A tryptophan on a loop is the landmark of this site on long neurotoxin homolog Pa ID, from the snake Pseudechis australis. The starting design, an 84-residue minibinder, meets the toxin with two helices and the loop between them. All structures and binding changes here are computed predictions, not observations.

Target sequence: LTCYKGRDRSSETCRSEQELCCTKTWCDQWCQDRGPRLEMGCTATCPRRMPGLDFTCCTTDNCNPVPT

Starting binder: GPGPPSGIPTVAQVEYYLEILKSILERLSVKDISEAQYKRIEKLFNSFNALIAKVDAAGGRLDDQETANRFDDVLRELEDIANQ

Computed backbone of the complex, before any changes:
Amino acid sequence: LTCYKGRDRSSETCRSEQELCCTKTWCDQWCQDRGPRLEMGCTATCPRRMPGLDFTCCTTDNCNPVPT
Amino acid sequence: GPGPPSGIPTVAQVEYYLEILKSILERLSVKDISEAQYKRIEKLFNSFNALIAKVDAAGGRLDDQETANRFDDVLRELEDIANQ
């Protein structure tokens, strides 16, 4: 499996236990002024949503959303 | 001004607190937490954001040790939940 990683269109091959691509979105009090922060990568399990922290996971090569 | 280490938080010190908050929430996102714990995390997150809004209203300065202590208290309680 390959996934987009970091904050650009770089992709990397995941470790064998990492069967998902993920995009993590962080939004704190300053999010309205600064915009949300995105980080992409491989993951073994999809993390759960937390206040201010959201996750989108998928299972195909480079499927995770990239910033526009 | 620059973010001094003197215990009067600046925007840079608030950004440091935000990175700690994000790190704790990231650890919580992969743990099995109860509905009661999630609601407590939500209240703590809202309290943290209210503290940032207070700093913004004060012109980007944290003018007293009490507000700095409240940031620390919120982060400590979140850390305690994360260590269960």

Each variant is compared with the parent sequence, the best design so far. Mutations are always in the binder.

## Variant 1

What does p.Glu26Asp + p.Ser29Ala do? It ranks about level with the parent sequence, which stays. On the first helix, the shorter Asp26 keeps the salt bridge to target Lys24 but leaves target Leu53 and Glu39. Ala29 preserves serine's packing against target Phe55 and its backbone hydrogen bond to target Arg48, suggesting that the hydroxyl is dispensable.

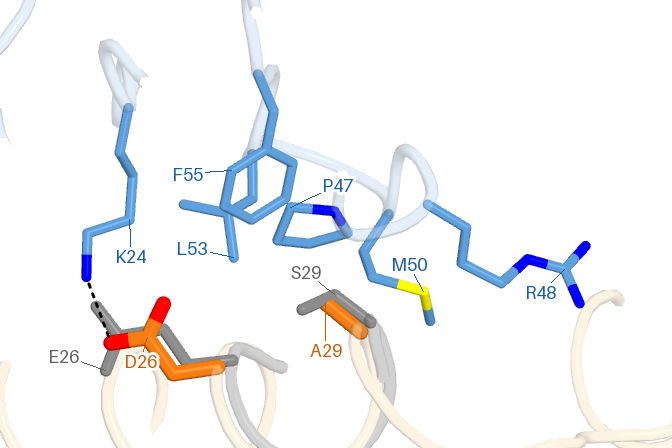
Mutations p.Glu26Asp + p.Ser29Ala, with old side chains gray, new ones orange, and target residues including Lys24, Arg48 and Phe55 blue. Only one of the repeated predictions is pictured each time, with dashes for its possible hydrogen bonds; the description keeps to bonds found in a majority of the models.

## Variant 2

How does p.Leu28Tyr + p.Ile33Tyr fare? The ranking hardly moves, and neither mutation is kept. Binder Tyr28 and Leu25 gain packing against target Met50, while Tyr33, in the loop, trades a backbone hydrogen bond to target Arg48 for a bond to target Arg49's backbone. Gains and losses may cancel.

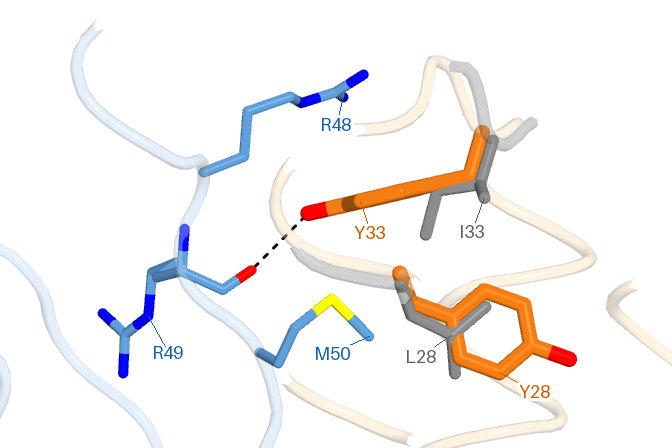
Mutations p.Leu28Tyr + p.Ile33Tyr beside target Arg48, Arg49 and Met50.

## Variant 3

Where does p.Pro9Val + p.Val11Ile rank? Higher, and it becomes the parent sequence. On the first helix, Val11 only grazes target Trp30, whereas isoleucine, one carbon larger, rests against it. Position 9 has no stable target contact either way, so added hydrophobic packing is the likely explanation, though neither mutation is tested alone.

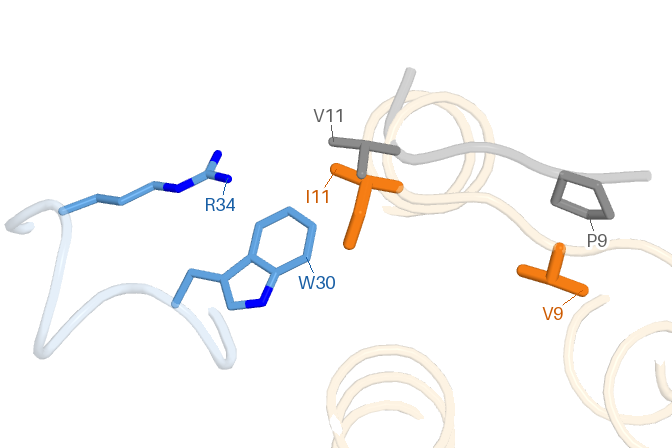
Mutations p.Pro9Val + p.Val11Ile with target Trp30 and Arg34.

## Variant 4

What follows from p.Lys22Tyr + p.Ile41Val? The variant ranks about the same and is set aside. Tyr22 removes a positive charge near target Lys24 and Arg37 and hydrogen-bonds to target Asp28. However, binder Leu21 and Leu25 lose target Trp26, perhaps offsetting this. Val41 keeps isoleucine's contacts with target Met50 and Pro51.

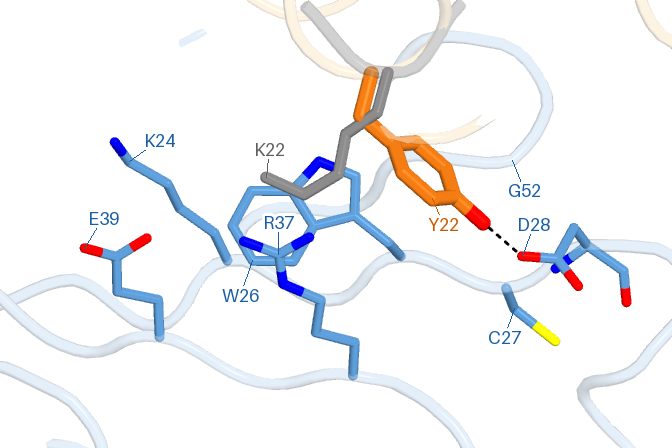
Mutation p.Lys22Tyr among target Lys24, Trp26, Asp28 and Arg37.

## Variant 5

How does p.Glu26Tyr + p.Leu28Met compare? It ranks higher, and both mutations carry forward. Position 26 gives up its salt bridge to target Lys24, sheds a like charge near target Glu39 and now lies against target Phe55. Met28 makes less contact with target Met50 than leucine does. Aromatic packing and reduced repulsion may outweigh the losses.

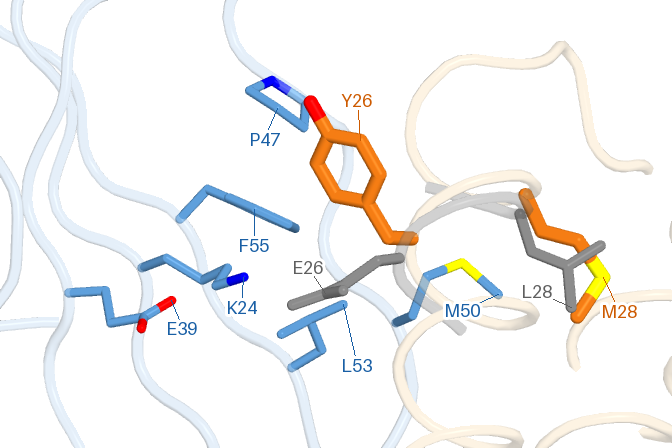
Mutations p.Glu26Tyr + p.Leu28Met with target Lys24, Glu39, Met50 and Phe55.

## Variant 6

What about p.Lys22His + p.Asn46Lys? This pair ranks lower and is dropped. His22 retains contact with target Trp26 and adds a hydrogen bond to target Lys24, while position 46 stays off the interface. Binder Asn49 loses its hydrogen bond to target Gln29, and binder Ala53 its packing there, so the cost may lie along the second helix.

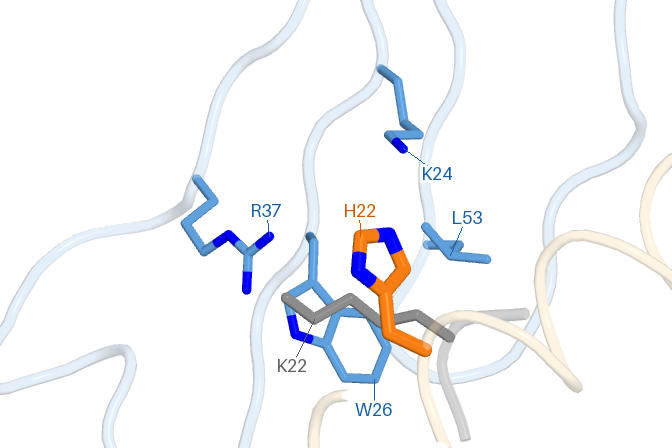
Mutation p.Lys22His near target Lys24, Trp26 and Arg37.

## Variant 7

Where does p.Lys22Asn + p.Tyr26Asp + p.Ser29Ala land? It ranks alongside the parent sequence, which stands. Target Lys24 gains a hydrogen bond from Asn22 and a salt bridge from Asp26, possibly compensating for the lost tyrosine packing on target Phe55. Ala29 keeps serine's contacts, though binder Ile33 loses its bond to target Arg48.

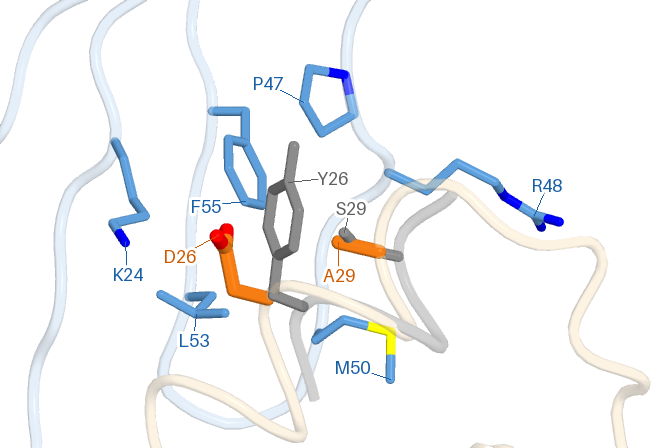
Mutations p.Tyr26Asp + p.Ser29Ala with target Lys24, Arg48 and Phe55.

## Variant 8

What is the effect of p.Ile33Leu + p.Ala36Glu? The variant ranks lower and is discarded. Leu33 keeps the backbone bond to target Arg48 and adds packing against target Met50, while position 36 has no lasting contact before or after. These contacts do not explain the drop.

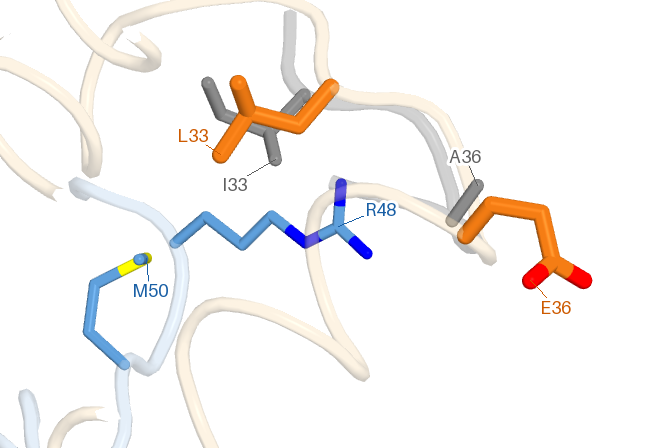
Mutations p.Ile33Leu + p.Ala36Glu with target Arg48 and Met50.

## Variant 9

How does p.Lys22His + p.Tyr26Asp + p.Asp56Glu do? Ranking slightly higher, it becomes the parent sequence. His22 hydrogen-bonds to target Lys24, and Asp26 forms a salt bridge with that lysine in place of packing on target Phe55. Glu56 preserves aspartate's hydrogen bond to target Trp30. Histidine also appears in the lower-ranking variant 6, so its companions seem to matter.

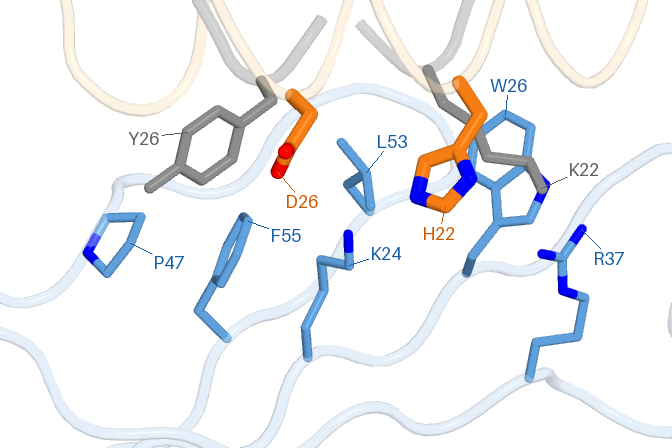
Mutations p.Lys22His + p.Tyr26Asp beside target Lys24, Trp26 and Phe55.

## Variant 10

What comes of p.Leu18Met + p.Ile33Leu? It ranks lower, leaving the parent sequence in place. Met18 touches target Asp28 and Trp30, as leucine does. Leu33 gains target Met50 but loses the bond to target Arg48, and binder Tyr38 shifts from target Pro51 toward Arg48 and Arg49. This second drop involving Leu33 casts suspicion on the loop mutation.

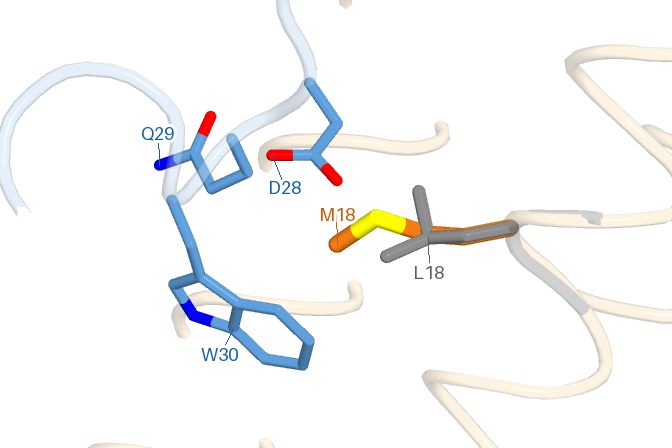
Mutation p.Leu18Met near target Asp28, Gln29 and Trp30.

## Variant 11

How does p.Leu25Tyr + p.Phe45Ile rank? Far lower, and it is rejected. In the parent sequence, both positions press on target Trp26, with Leu25 also reaching target Met50 and Phe45 target Pro51 and Gly52. The variant cannot be placed reliably on the toxin, so its contacts are unknown. Enlarging one side chain while shrinking the other plausibly spoils a close hydrophobic fit.

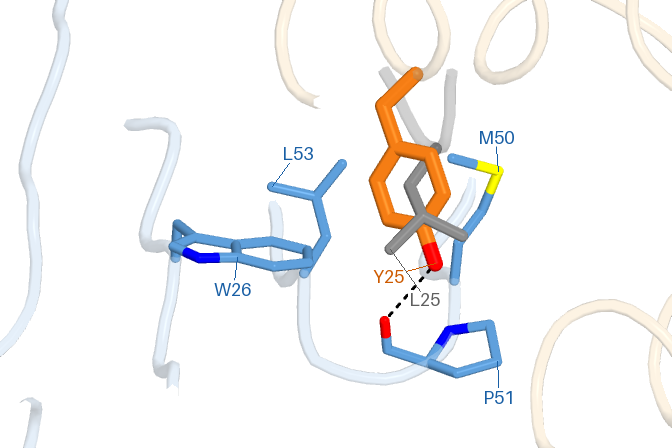
Mutation p.Leu25Tyr with target Trp26, Met50, Pro51 and Leu53.

## Variant 12

What happens with p.Val30Phe + p.Ile52Ser? The rank is essentially unchanged, and neither is retained. Phe30 meets target Pro47 just as valine does. The smaller Ser52 keeps target Gln29 but loses Trp30, while binder Glu56 adds contacts with both, which may compensate.

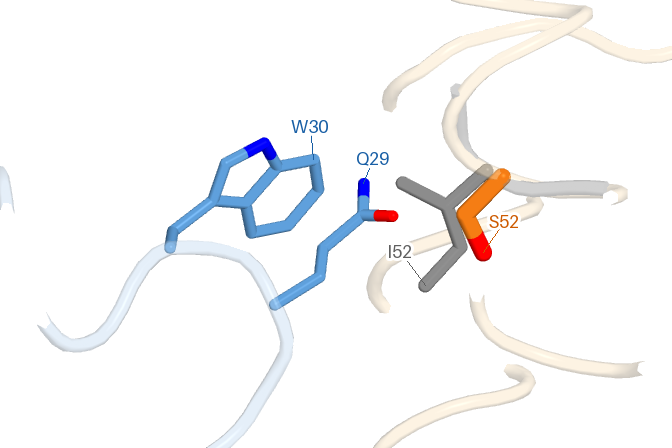
Mutation p.Ile52Ser beside target Gln29 and Trp30.

## Variant 13

Where does p.Leu18Val + p.Glu19Tyr + p.Ile33Tyr stand? It ranks lower and is not adopted. Tyr19 forfeits the salt bridge to target Arg37, and Tyr33 the backbone bond to target Arg48. Val18 keeps leucine's partners, but binder Ile11 and Ile52 slip off target Trp30. Any of these losses could contribute.

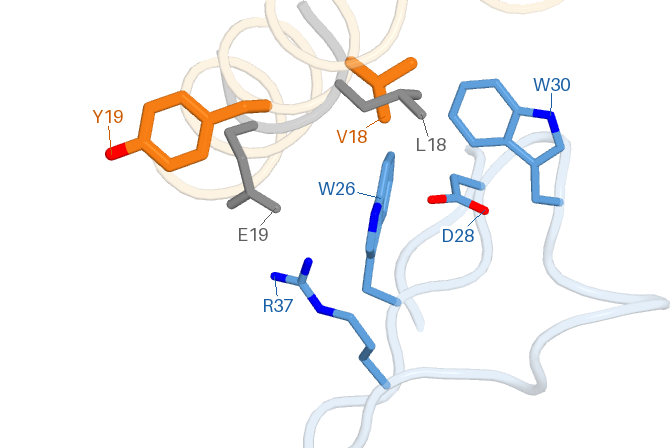
Mutations p.Leu18Val + p.Glu19Tyr with target Asp28, Trp30 and Arg37.

## Variant 14

What does p.Gly3Pro + p.His22Tyr yield? A lower rank, so the parent sequence remains. Tyr22 keeps histidine's partners and adds a hydrogen bond to target Glu39 and packing on target Lys24 and Leu53. The richer contacts leave the result unexplained. Position 3 has no stable target contact, although proline could constrain the binder's backbone.

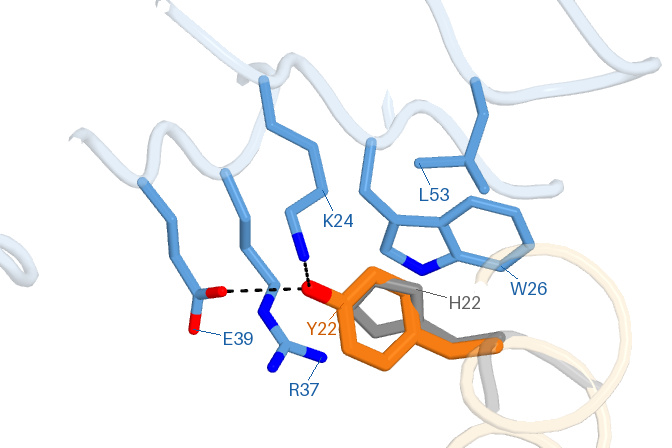
Mutation p.His22Tyr among target Lys24, Trp26, Glu39 and Leu53.

## Variant 15

How does p.His22Arg + p.Asn49Thr turn out? It ranks roughly even and is not carried forward. Arg22 stays on target Trp26 but replaces a hydrogen bond with a positive charge near target Lys24 and Arg37. Thr49 still touches target Gln29. New contacts from binder Tyr38 to target Arg48 and Arg49 may balance the repulsion.

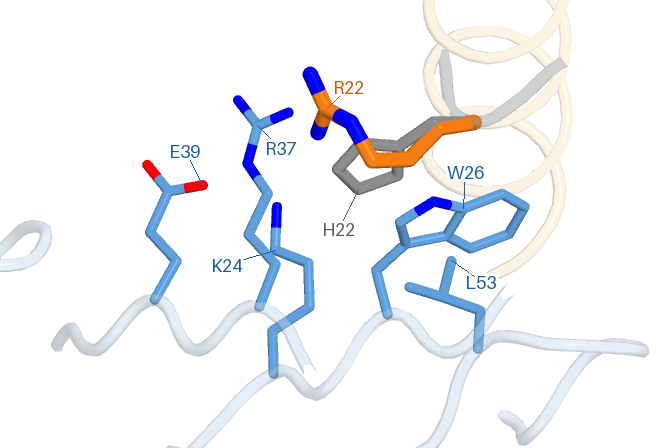
Mutation p.His22Arg near target Lys24, Trp26 and Arg37.

## Variant 16

What results from p.Ile33Met + p.Ala53Ser? This variant ranks far lower and is dropped. Ser53 gains a hydrogen bond to target Gln29, but Met33 loses the backbone bond to target Arg48 and only brushes the toxin. Binder Leu21 and Leu25 leave target Trp26, and binder His22 switches from target Lys24 to Asp28, suggesting a wider disturbance of the first helix.

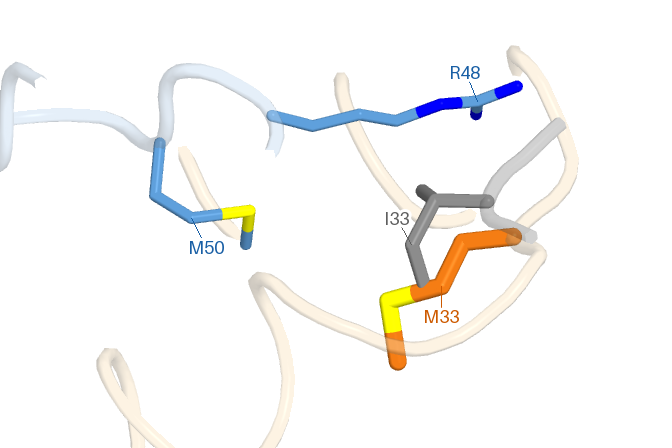
Mutation p.Ile33Met with target Arg48 and Met50.

## What the target wants

Variant 9 is the best design, ranking far higher than the start with a confidently predicted interface. It carries p.Pro9Val + p.Val11Ile + p.Lys22His + p.Glu26Asp + p.Leu28Met + p.Asp56Glu.

Final binder: GPGPPSGIVTIAQVEYYLEILHSILDRMSVKDISEAQYKRIEKLFNSFNALIAKVEAAGGRLDDQETANRFDDVLRELEDIANQ

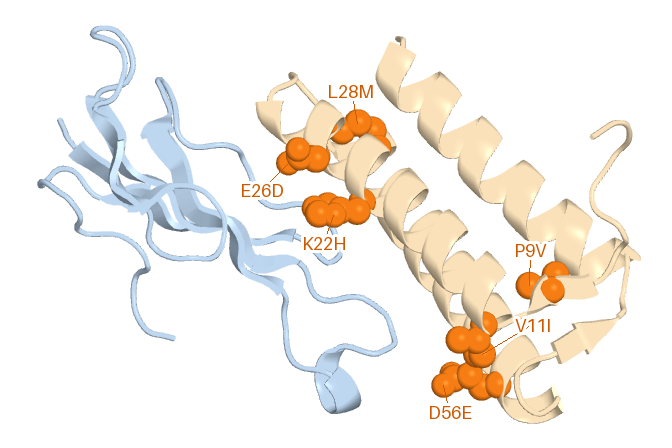
The final complex, with the target pale blue, the binder pale orange and side chains that differ from the start as orange spheres.

The predictions favor hydrophobic cover for both target tryptophans: binder Ile11, Val14, Leu18 and Ile52 around Trp30, and binder Leu21, Leu25 and Phe45 around Trp26. Binder Tyr38 and Ile41 extend this surface over target Met50 and Pro51.

The favored design also places acids at binder positions 15, 19 and 26, opposite target Arg34, Arg37 and Lys24 respectively, with hydrogen-bonding side chains at 22 and 56. Position 26 can alternatively use tyrosine against target Phe55, while 29 accepts serine or alanine.

The predictions argue against changing binder Leu25 and Phase45 together, and for keeping the beta-branched Ile33 in the loop. Replacing that isoleucine usually accompanies a lower rank, although it is never changed alone. Extra contacts from bulkier side chains are, by themselves, a poor guide to predicted binding.